A phenylalanine on a surface loop is the landmark of this site on a (2Fe-2S)-binding protein from Burkholderiales. Beside it lie a largely nonpolar helix and, farther along, a proline and a leucine flanked by arginines.

The target sequence: MVPSLHGRCDADAAAQSADVAAEGLVAALRARDPQAGRAYWALRAWSRLVWQPTYASVFAVELAGGVLPLAGLGWDVDIDEADVTGFAIPAASFAATTSGSGRARAAEQLRTLSATLLVAVQANLPLHPKAARRQLADCVLAALLRVQPLTRQTDDDLHDIGADWLRLLGASGDSGYLAFDTAPGTTCLALDRGVCCLDDRRAGGDMCNTCPRLPRAERLRRLGAQDLRNSA

The starting design, a 76-residue minibinder: GSNITVEEVEFYFPIVKFLAEVAKKKEPSIRRRILRILRDMEEVLEDKARREGLTPREERILRDARRLIREIERHL

Predicted complex (target, then binder):
Amino acid sequence: MVPSLHGRCDADAAAQSADVAAEGLVAALRARDPQAGRAYWALRAWSRLVWQPTYASVFAVELAGGVLPLAGLGWDVDIDEADVTGFAIPAASFAATTSGSGRARAAEQLRTLSATLLVAVQANLPLHPKAARRQLADCVLAALLRVQPLTRQTDDDLHDIGADWLRLLGASGDSGYLAFDTAPGTTCLALDRGVCCLDDRRAGGDMCNTCPRLPRAERLRRLGAQDLRNSA
Amino acid sequence: GSNITVEEVEFYFPIVKFLAEVAKKKEPSIRRRILRILRDMEEVLEDKARREGLTPREERILRDARRLIREIERHL
């Protein structure tokens, strides 16, 4: 289940720092999915910490032309579900920006955030920096795809804008989009993921339709399903 | 005219509400862009209300969107 994005202004005492949240998430993931293994727990903890601030940051730039401050974030952790239910921004302000420069400033914020979260997860479990960076890249491109109806960017625009974001993150080639026809004259975009989410490691899990461990022909076959926006 | 669907409004509204709260008293250019998105969402829901009525969740979103629109307009 993909929860709604839940950001709030001004952390209260319940919001947890990166270090506390990472420790709690790793422990909770291990307790909930003990057979899934260390790679799963580390990557899942990292992704749960990073995805909502990343989506919020991309949406702020692309919808509103502003850069969210990502320093000193707090996280709302649900230990029972081993999940993050939201995040808090202590400085409730946009930094308005001119066209084009917003992506660069937001990418700098995301690079700093991801470095902080990598250290926080690594204090508990090994996590390869390349896997974390590729998942950040996947996350940014997913956010762009997800907001496309509101920005009214074309699919060609998304290829260009996505490449620009990845270049600014230092993650060129770490993710991408693939296109395929679902009907005459209808083209759909899906993520060409740079890293496997490892969801098949948990009980009841399965490989997602965009998993890079699937052969390309199998990914394309699964993507023939009509509901492609749910895969982003 | 808006090209977004009611389902998309329901998905996006929490993030748009968050951005509106963060930007409410900030730069006019940011507020104007968020205002446009909120009015698009309002239009979609008002069109559905006229055709077939709204669910309770859709009614709550429309109320919140209208409140946020008023608050942003006060600061423009």
């Amino acid at each position: 289940m993909v929860p709604s994005l839940h950001g709030r202004c001004d952390a209260d005492a319940a919001a947890q720092s990166a270090d506390v949240a990472a420790e709690g998430l790793v422990a909770a993931l291990r307790a909930r999915d003990p057979q899934a293994g260390r790679a799963y727990w580390a990557l899942r903890a990292w992704s749960r910490l990073v995805w909502q601030p990343t989506y919020a940051s991309v949406f702020a730039v692309e919808l509103a032309g502003g850069v969210l401050p990502l320093a000193g974030l707090g996280w709302d952790v649900d230990i029972d579900e081993a999940d993050v239910t939201g995040f808090a921004i202590p400085a409730a302000s946009f930094a308005a920006t001119t066209s084009g420069s917003g992506r660069a400033r937001a990418a700098e914020q995301l690079r700093t955030l991801s470095a902080t979260l990598l250290v926080a997860v690594q204090a508990n479990l090994p996590l390869h920096p390349k896997a974390a960076r590729r998942q950040l890249a996947d996350c940014v491109l997913a956010a762009l795809l997800r907001v496309q109806p509101l920005t009214r960017q074309t699919d060609d625009d998304l290829h260009d804008i996505g490449a620009d974001w990845l270049r600014l993150l230092g993650a060129s080639g770490d993710s991408g989009y693939l296109a395929f026809d679902t009907a005459p004259g209808t083209t759909c975009l899906a993520l060409d993921r740079g890293v496997c989410c490892l969801d098949d490691r948990r009980a009841g899990g399965d490989m997602c339709n965009t998993c890079p461990r699937l052969p390309r022909a199998e990914r394309l076959r699964r993507l023939g399903a009509q509901d492609l926006r749910n895969s982003a | 005219g808006s090209n977004i669907t009611v389902e998309e409004v329901e998905f996006y509204f929490p993030i748009v509400k968050f951005l509106a709260e963060v930007a409410k008293k900030k730069e006019p250019s940011i507020r104007r862009r968020i205002l446009r998105i909120l009015r698009d969402m309002e239009e979609v829901l008002e069109d559905k209300a006229r055709r077939e009525g709204l669910t309770p969740r859709e009614e709550r979103i429309l109320r919140d969107a209208r409140r946020l629109i008023r608050e942003i307009e006060r600061h423009l």

That phenylalanine is target F94. The binder's first helix lies across it and target F59, while the second reaches target L63, A64 and R152. Every structure and binding outcome here is a computer prediction, and none has been measured. Each candidate carries mutations in the binder and is compared with the baseline, the best design up to that point.

## Candidate 1

What happens with I15L in the first helix, K26R in the following loop and R33I in the second helix?

Prediction: The candidate is expected to bind more weakly. Leucine at 15 keeps target L5 and F59 but loses A56. Isoleucine at 33 cannot make arginine's hydrogen bonds to the target backbone at E62 and L63, and position 26 stays peripheral. Either loss could explain the result.

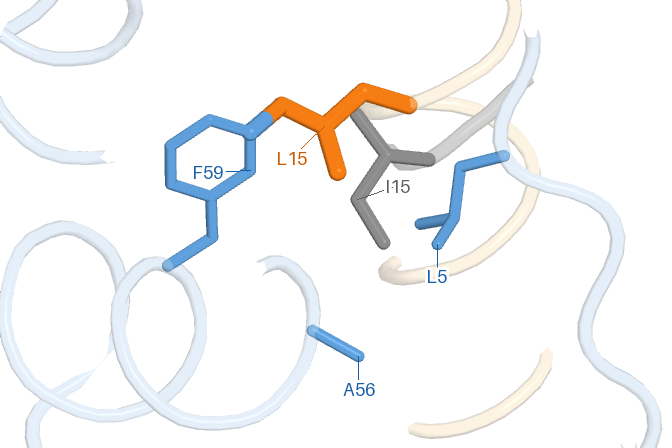
I15L beside target L5, A56 and F59, with the old side chain gray, the new one orange and target residues blue. These views use one predicted model apiece and draw its polar contacts as dashes; the description keeps to bonds found in a majority of the models.

## Candidate 2

How does the loop mutation K24D fare with I37V and M41F in the second helix?

Prediction: This design is predicted to bind far more tightly, and it becomes the baseline. Methionine at 41 only grazes target L150, whereas phenylalanine rests against it. Valine at 37 keeps target L63, and aspartate at 24 brushes target S93 and F94. Better nonpolar packing is a plausible cause, though no mutation is tested alone.

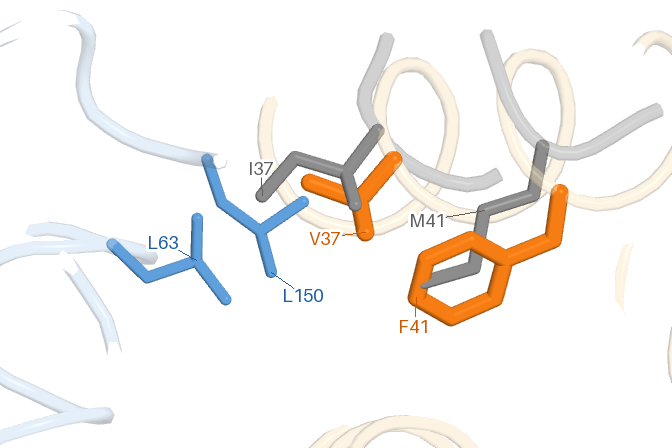
I37V and M41F with target L63 and L150.

## Candidate 3

What does adding a hydroxyl through F18Y do in the first helix?

Prediction: It is expected to hurt, so F18 stays. Tyrosine keeps target L68 and I89 and reaches F94, but gives up G7, R8 and F87. The polar tip may keep the ring from settling where phenylalanine does.

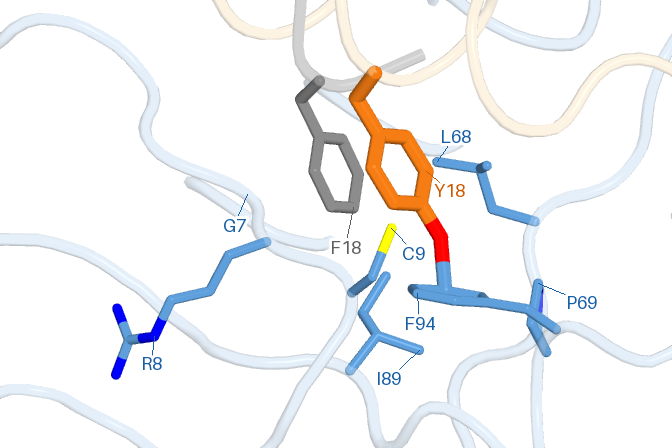
F18Y among target G7, R8, C9, L68, P69, I89 and F94.

## Candidate 4

What if L19F, D24L and R33F arrive together?

Prediction: The binder is predicted to hold far more weakly. In the first helix, L19 bridges target F59, A60 and F94; phenylalanine there trades the F94 contact for target A56. Leucine at 24 finds no lasting partner, although phenylalanine at 33 adds target L63. The whole binder shifts, perhaps to accommodate the extra bulk.

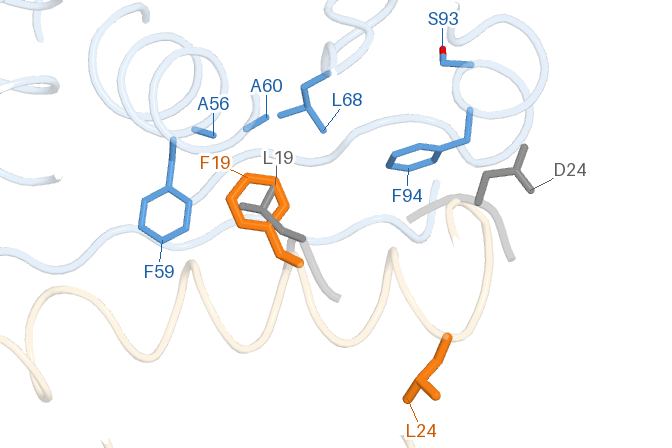
L19F and D24L with target A56, F59, A60, L68, S93 and F94.

## Candidate 5

Where do P14N in the first helix and R31L in the second lead?

Prediction: The pair is expected to help, and both carry forward. Proline at 14 leans on target H6, while asparagine only skims target S4, L5 and H6. Position 31 makes no stable target contact either way. Replacing proline might ease the helix, but the contacts do not explain the gain.

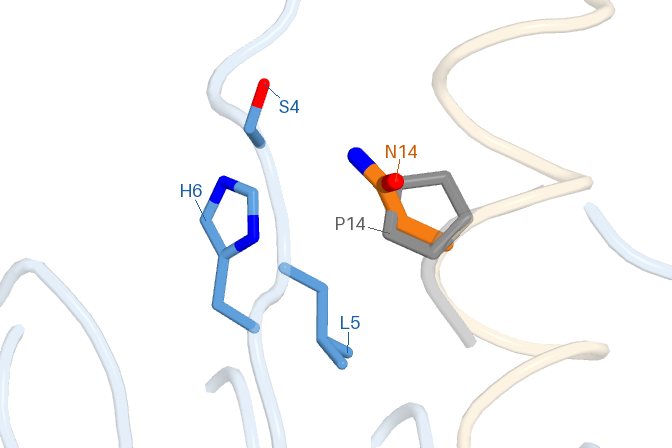
P14N near target S4, L5 and H6.

## Candidate 6

How about N3F, near the binder's N-terminus, with L19K?

Prediction: This candidate is predicted to bind far more weakly. In the baseline, binder N3 touches target P149 and binder L19 sits among nonpolar residues. The variant cannot be placed reliably, so its contacts are unknown. The cost of burying lysine's charge is a reasonable suspect.

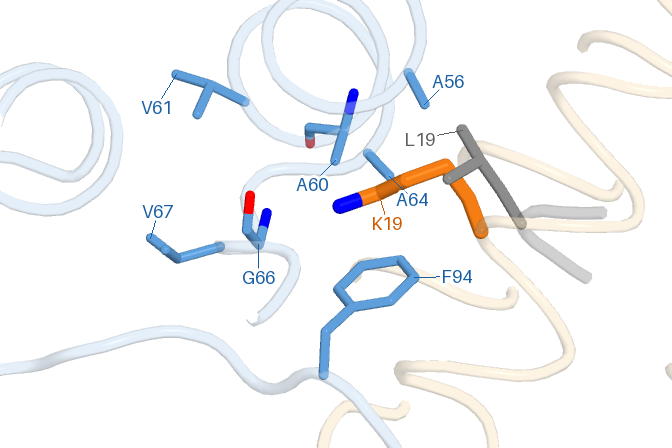
L19K laid onto the earlier design's pose, near target A56, A60, V61, A64 and F94.

## Candidate 7

What does L19R do on its own?

Prediction: It is expected to hurt badly, and leucine stays. Arginine leaves target F59, A60 and F94 for A64 and G65, hydrogen bonding to the backbone of target A64 as the binder moves. A new salt bridge from binder E8 to target R146 does not compensate. Position 19 appears to need a moderately sized nonpolar side chain.

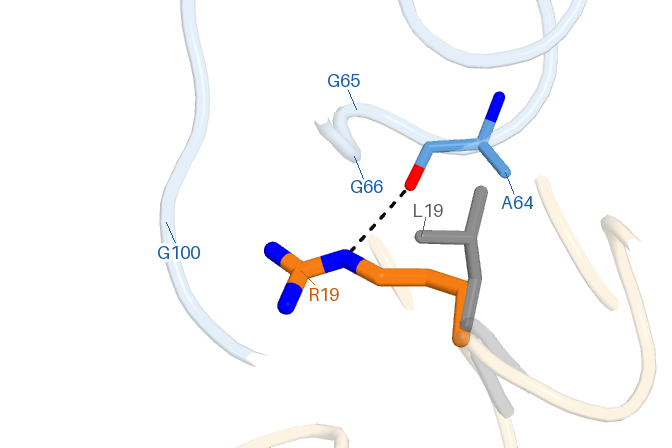
L19R with target A64, G65, G66 and G100, the old binder laid onto the new pose.

## Candidate 8

What follows from A23S and E27L, in the loop after the first helix?

Prediction: Much weaker binding is expected. Serine at 23 still meets target F94, but position 27 leaves target A95 and only brushes A64. The binder repositions, and its L19 and I30 both lose target F94. This loop may help align the neighboring helices.

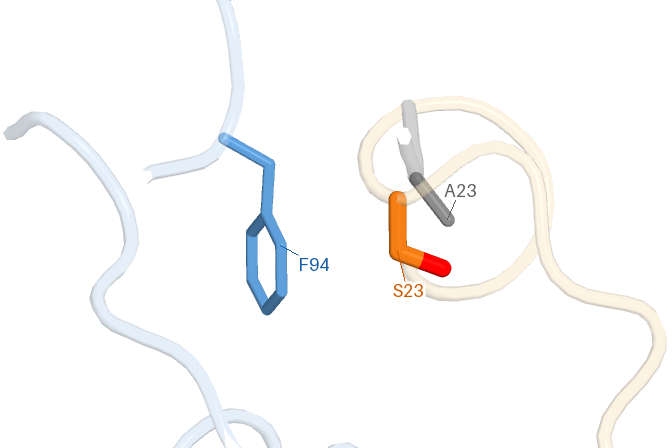
A23S beside target F94.

## Candidate 9

How does the first helix take Y12S?

Prediction: The design is predicted to bind more tightly, and S12 joins the baseline. Tyrosine contacts target F59, R146 and L150, with a hydrogen bond to the R146 backbone; serine keeps only target F59. Those losses do not explain an improvement. Binder I15 does gain target Y55, so a smaller side chain may let the helix seat differently.

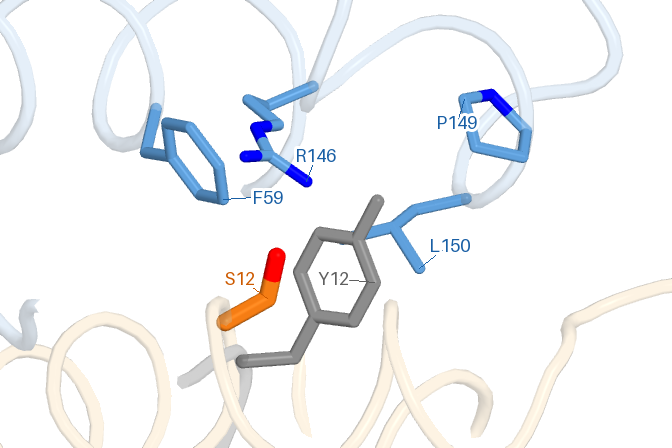
Y12S with target F59, R146, P149 and L150.

## Candidate 10

What comes of pairing I15L with R60E in the third helix?

Prediction: Binding is expected to stay about the same, and the baseline stands. Leucine at 15 keeps target L5, Y55 and F59 and adds A56, which binder F18 loses. Neither residue at 60 engages the target consistently.

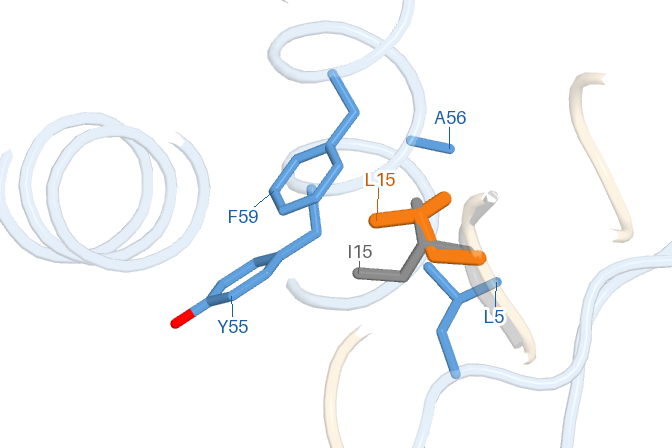
I15L with target L5, Y55, A56 and F59.

## Candidate 11

What is the effect of N14P, V22A and E27D?

Prediction: Little change in binding is expected, and none is kept. Proline drops asparagine's hydrogen bond to target S4. Alanine at the first helix's end loses target I89 but retains F94, while aspartate at 27 gains a hydrogen bond to the backbone of target A96. Gains and losses may cancel.

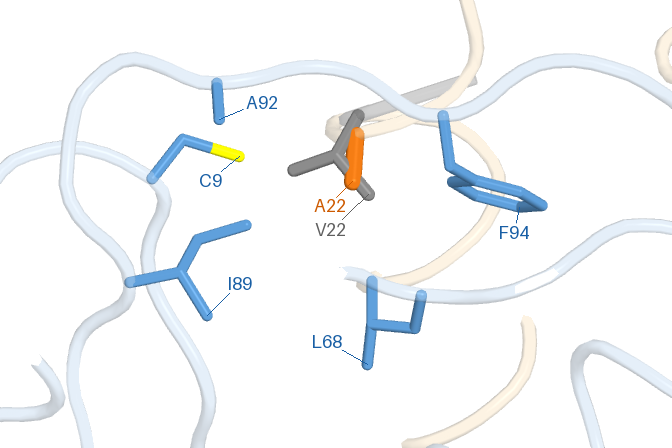
V22A among target C9, L68, I89, A92 and F94.

## Candidate 12

What happens when F11D swaps a ring for a charge in the first helix?

Prediction: Binding is predicted to be roughly unchanged, so F11 remains. Phenylalanine lies against target V2, Y55 and R146, while aspartate has only a backbone hydrogen bond with target R146. The ring's packing seems dispensable.

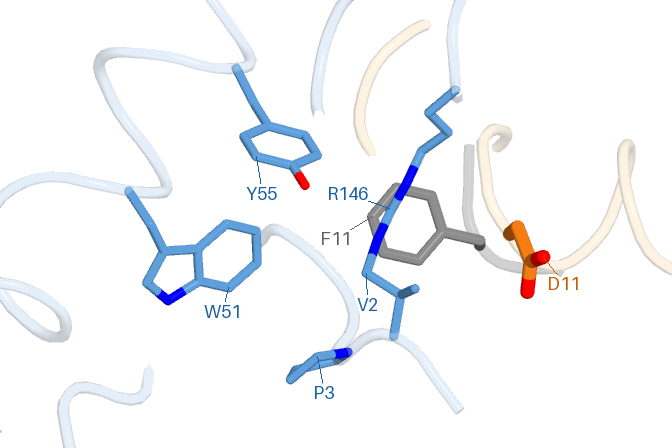
F11D near target V2, P3, W51, Y55 and R146.

## Candidate 13

How do V22Y, A23S and E27R fare as a group?

Prediction: They are expected to hurt greatly. Tyrosine at 22 still touches target F94 but loses the backbone hydrogen bond to it, along with target I89. Serine at 23 disengages, and arginine at 27 hydrogen bonds to target S99 with the binder displaced. A23S appears in both this setback and candidate 8, but never alone.

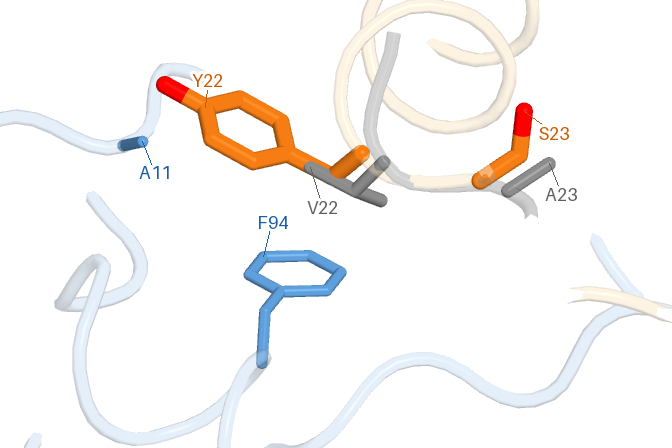
V22Y and A23S with target A11 and F94, the old binder laid onto the new pose.

## Candidate 14

What does I30M do in the second helix?

Prediction: The mutation is expected to be neutral and is not adopted. Methionine touches the same target residues as isoleucine: A64, F94, A95 and A96. Either nonpolar shape seems to fit.

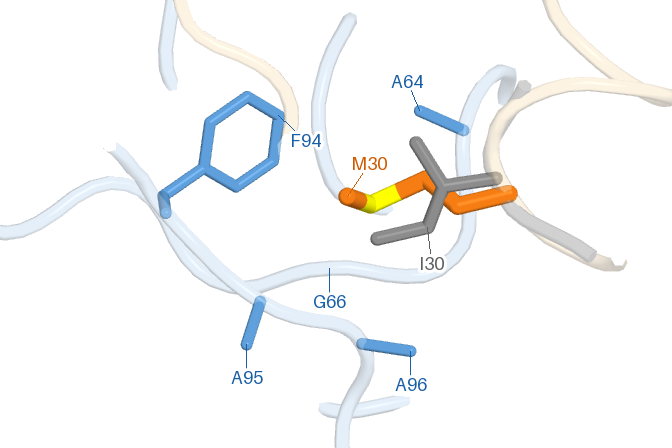
I30M among target A64, G66, F94, A95 and A96.

## Candidate 15

And I15L by itself?

Prediction: The variant is predicted to bind more weakly, leaving I15 in place. Leucine again adds target A56, while binder E8 loses target P149. The local contacts offer no clear explanation. Across its three appearances, leucine accompanies either a decline or no change.

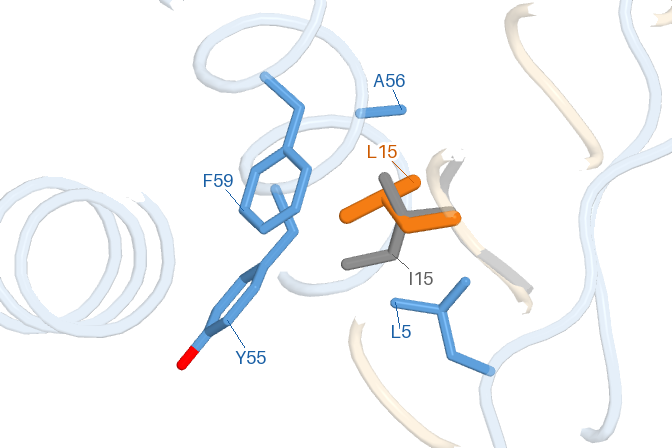
I15L beside target L5, Y55, A56 and F59.

## Candidate 16

What results from F11W, I15Y and E27L?

Prediction: This combination is expected to bind far more weakly. Tryptophan hydrogen bonds to the backbone of target P3 and tyrosine adds target A56, but leucine at 27 loses target A95. The binder shifts, and its L19 parts from target F94. The larger rings or the altered loop could be responsible.

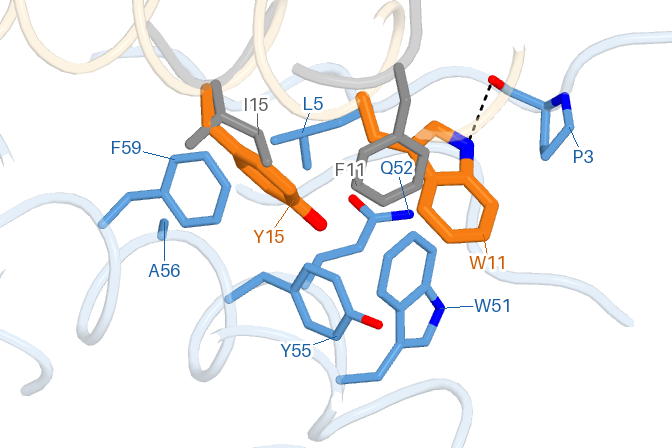
F11W and I15Y with target P3, L5, W51, Q52, Y55, A56 and F59.

## Candidate 17

How does V22L compare with the baseline?

Prediction: It is predicted to bind about as tightly, so valine stays. Leucine preserves the contacts with target I89 and F94, including the backbone hydrogen bond, and adds target C9 and S93. There seems to be room here, with little reward for filling it.

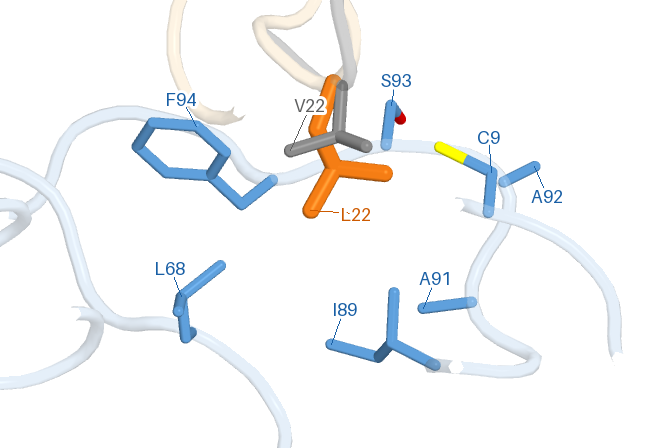
V22L among target C9, L68, I89, S93 and F94.

## Candidate 18

What about N3D in the N-terminal loop?

Prediction: No real change in binding is expected, and asparagine is retained. Neither side chain has a lasting contact with the target, which probably explains why the charge matters so little.

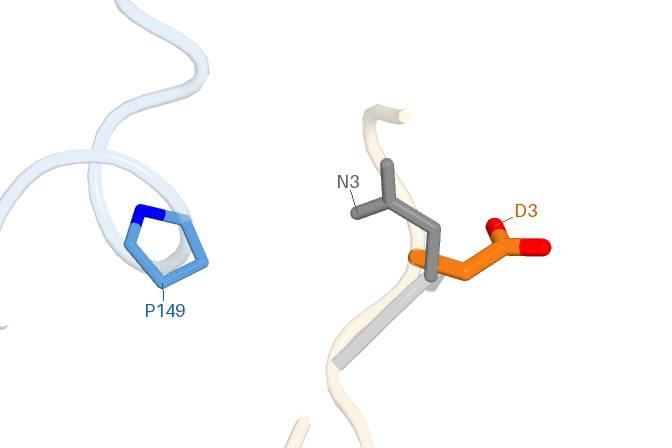
N3D with target P149.

## What the target wants

The best design overall is candidate 9, predicted to bind far more tightly than the start. It carries Y12S, P14N, K24D, R31L, I37V and M41F.

Its sequence: GSNITVEEVEFSFNIVKFLAEVADKKEPSILRRILRVLRDFEEVLEDKARREGLTPREERILRDARRLIREIERHL

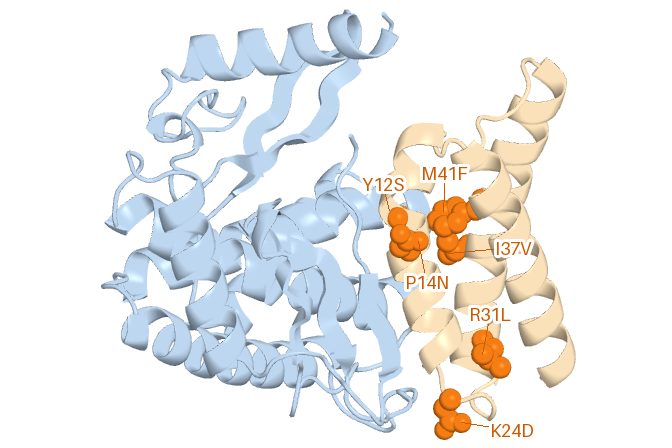
The final complex, with the target pale blue, the binder pale orange and side chains that differ from the start as orange spheres.

The predictions favor a nonpolar face on the binder's first helix: isoleucine at 15 against target L5, Y55 and F59, phenylalanine at 18 against target L68, F87 and I89, and leucine at 19 between target F59, A60 and F94. At 12, small serine is preferred to tyrosine.

Binder V22, A23 and I30 also surround target F94, which forms backbone hydrogen bonds with binder V22 and D24. Small to medium nonpolar side chains suit 22, and isoleucine or methionine suits 30. Along the second helix, the favored design sets V37 on target L63 and F41 on target L150, with binder D40 in a salt bridge to target R152. Binder positions 3 and 11 tolerate aspartate.

The predictions argue against a positive charge at 19, tyrosine at 18 and leucine at 15. Aromatic rings at 15, 19 or 22, serine at 23, and leucine or arginine at 27 also deserve caution, although that evidence comes only from combined mutations. Every candidate that shifts the binder's position on the target is predicted to bind far more weakly, whatever contacts it gains.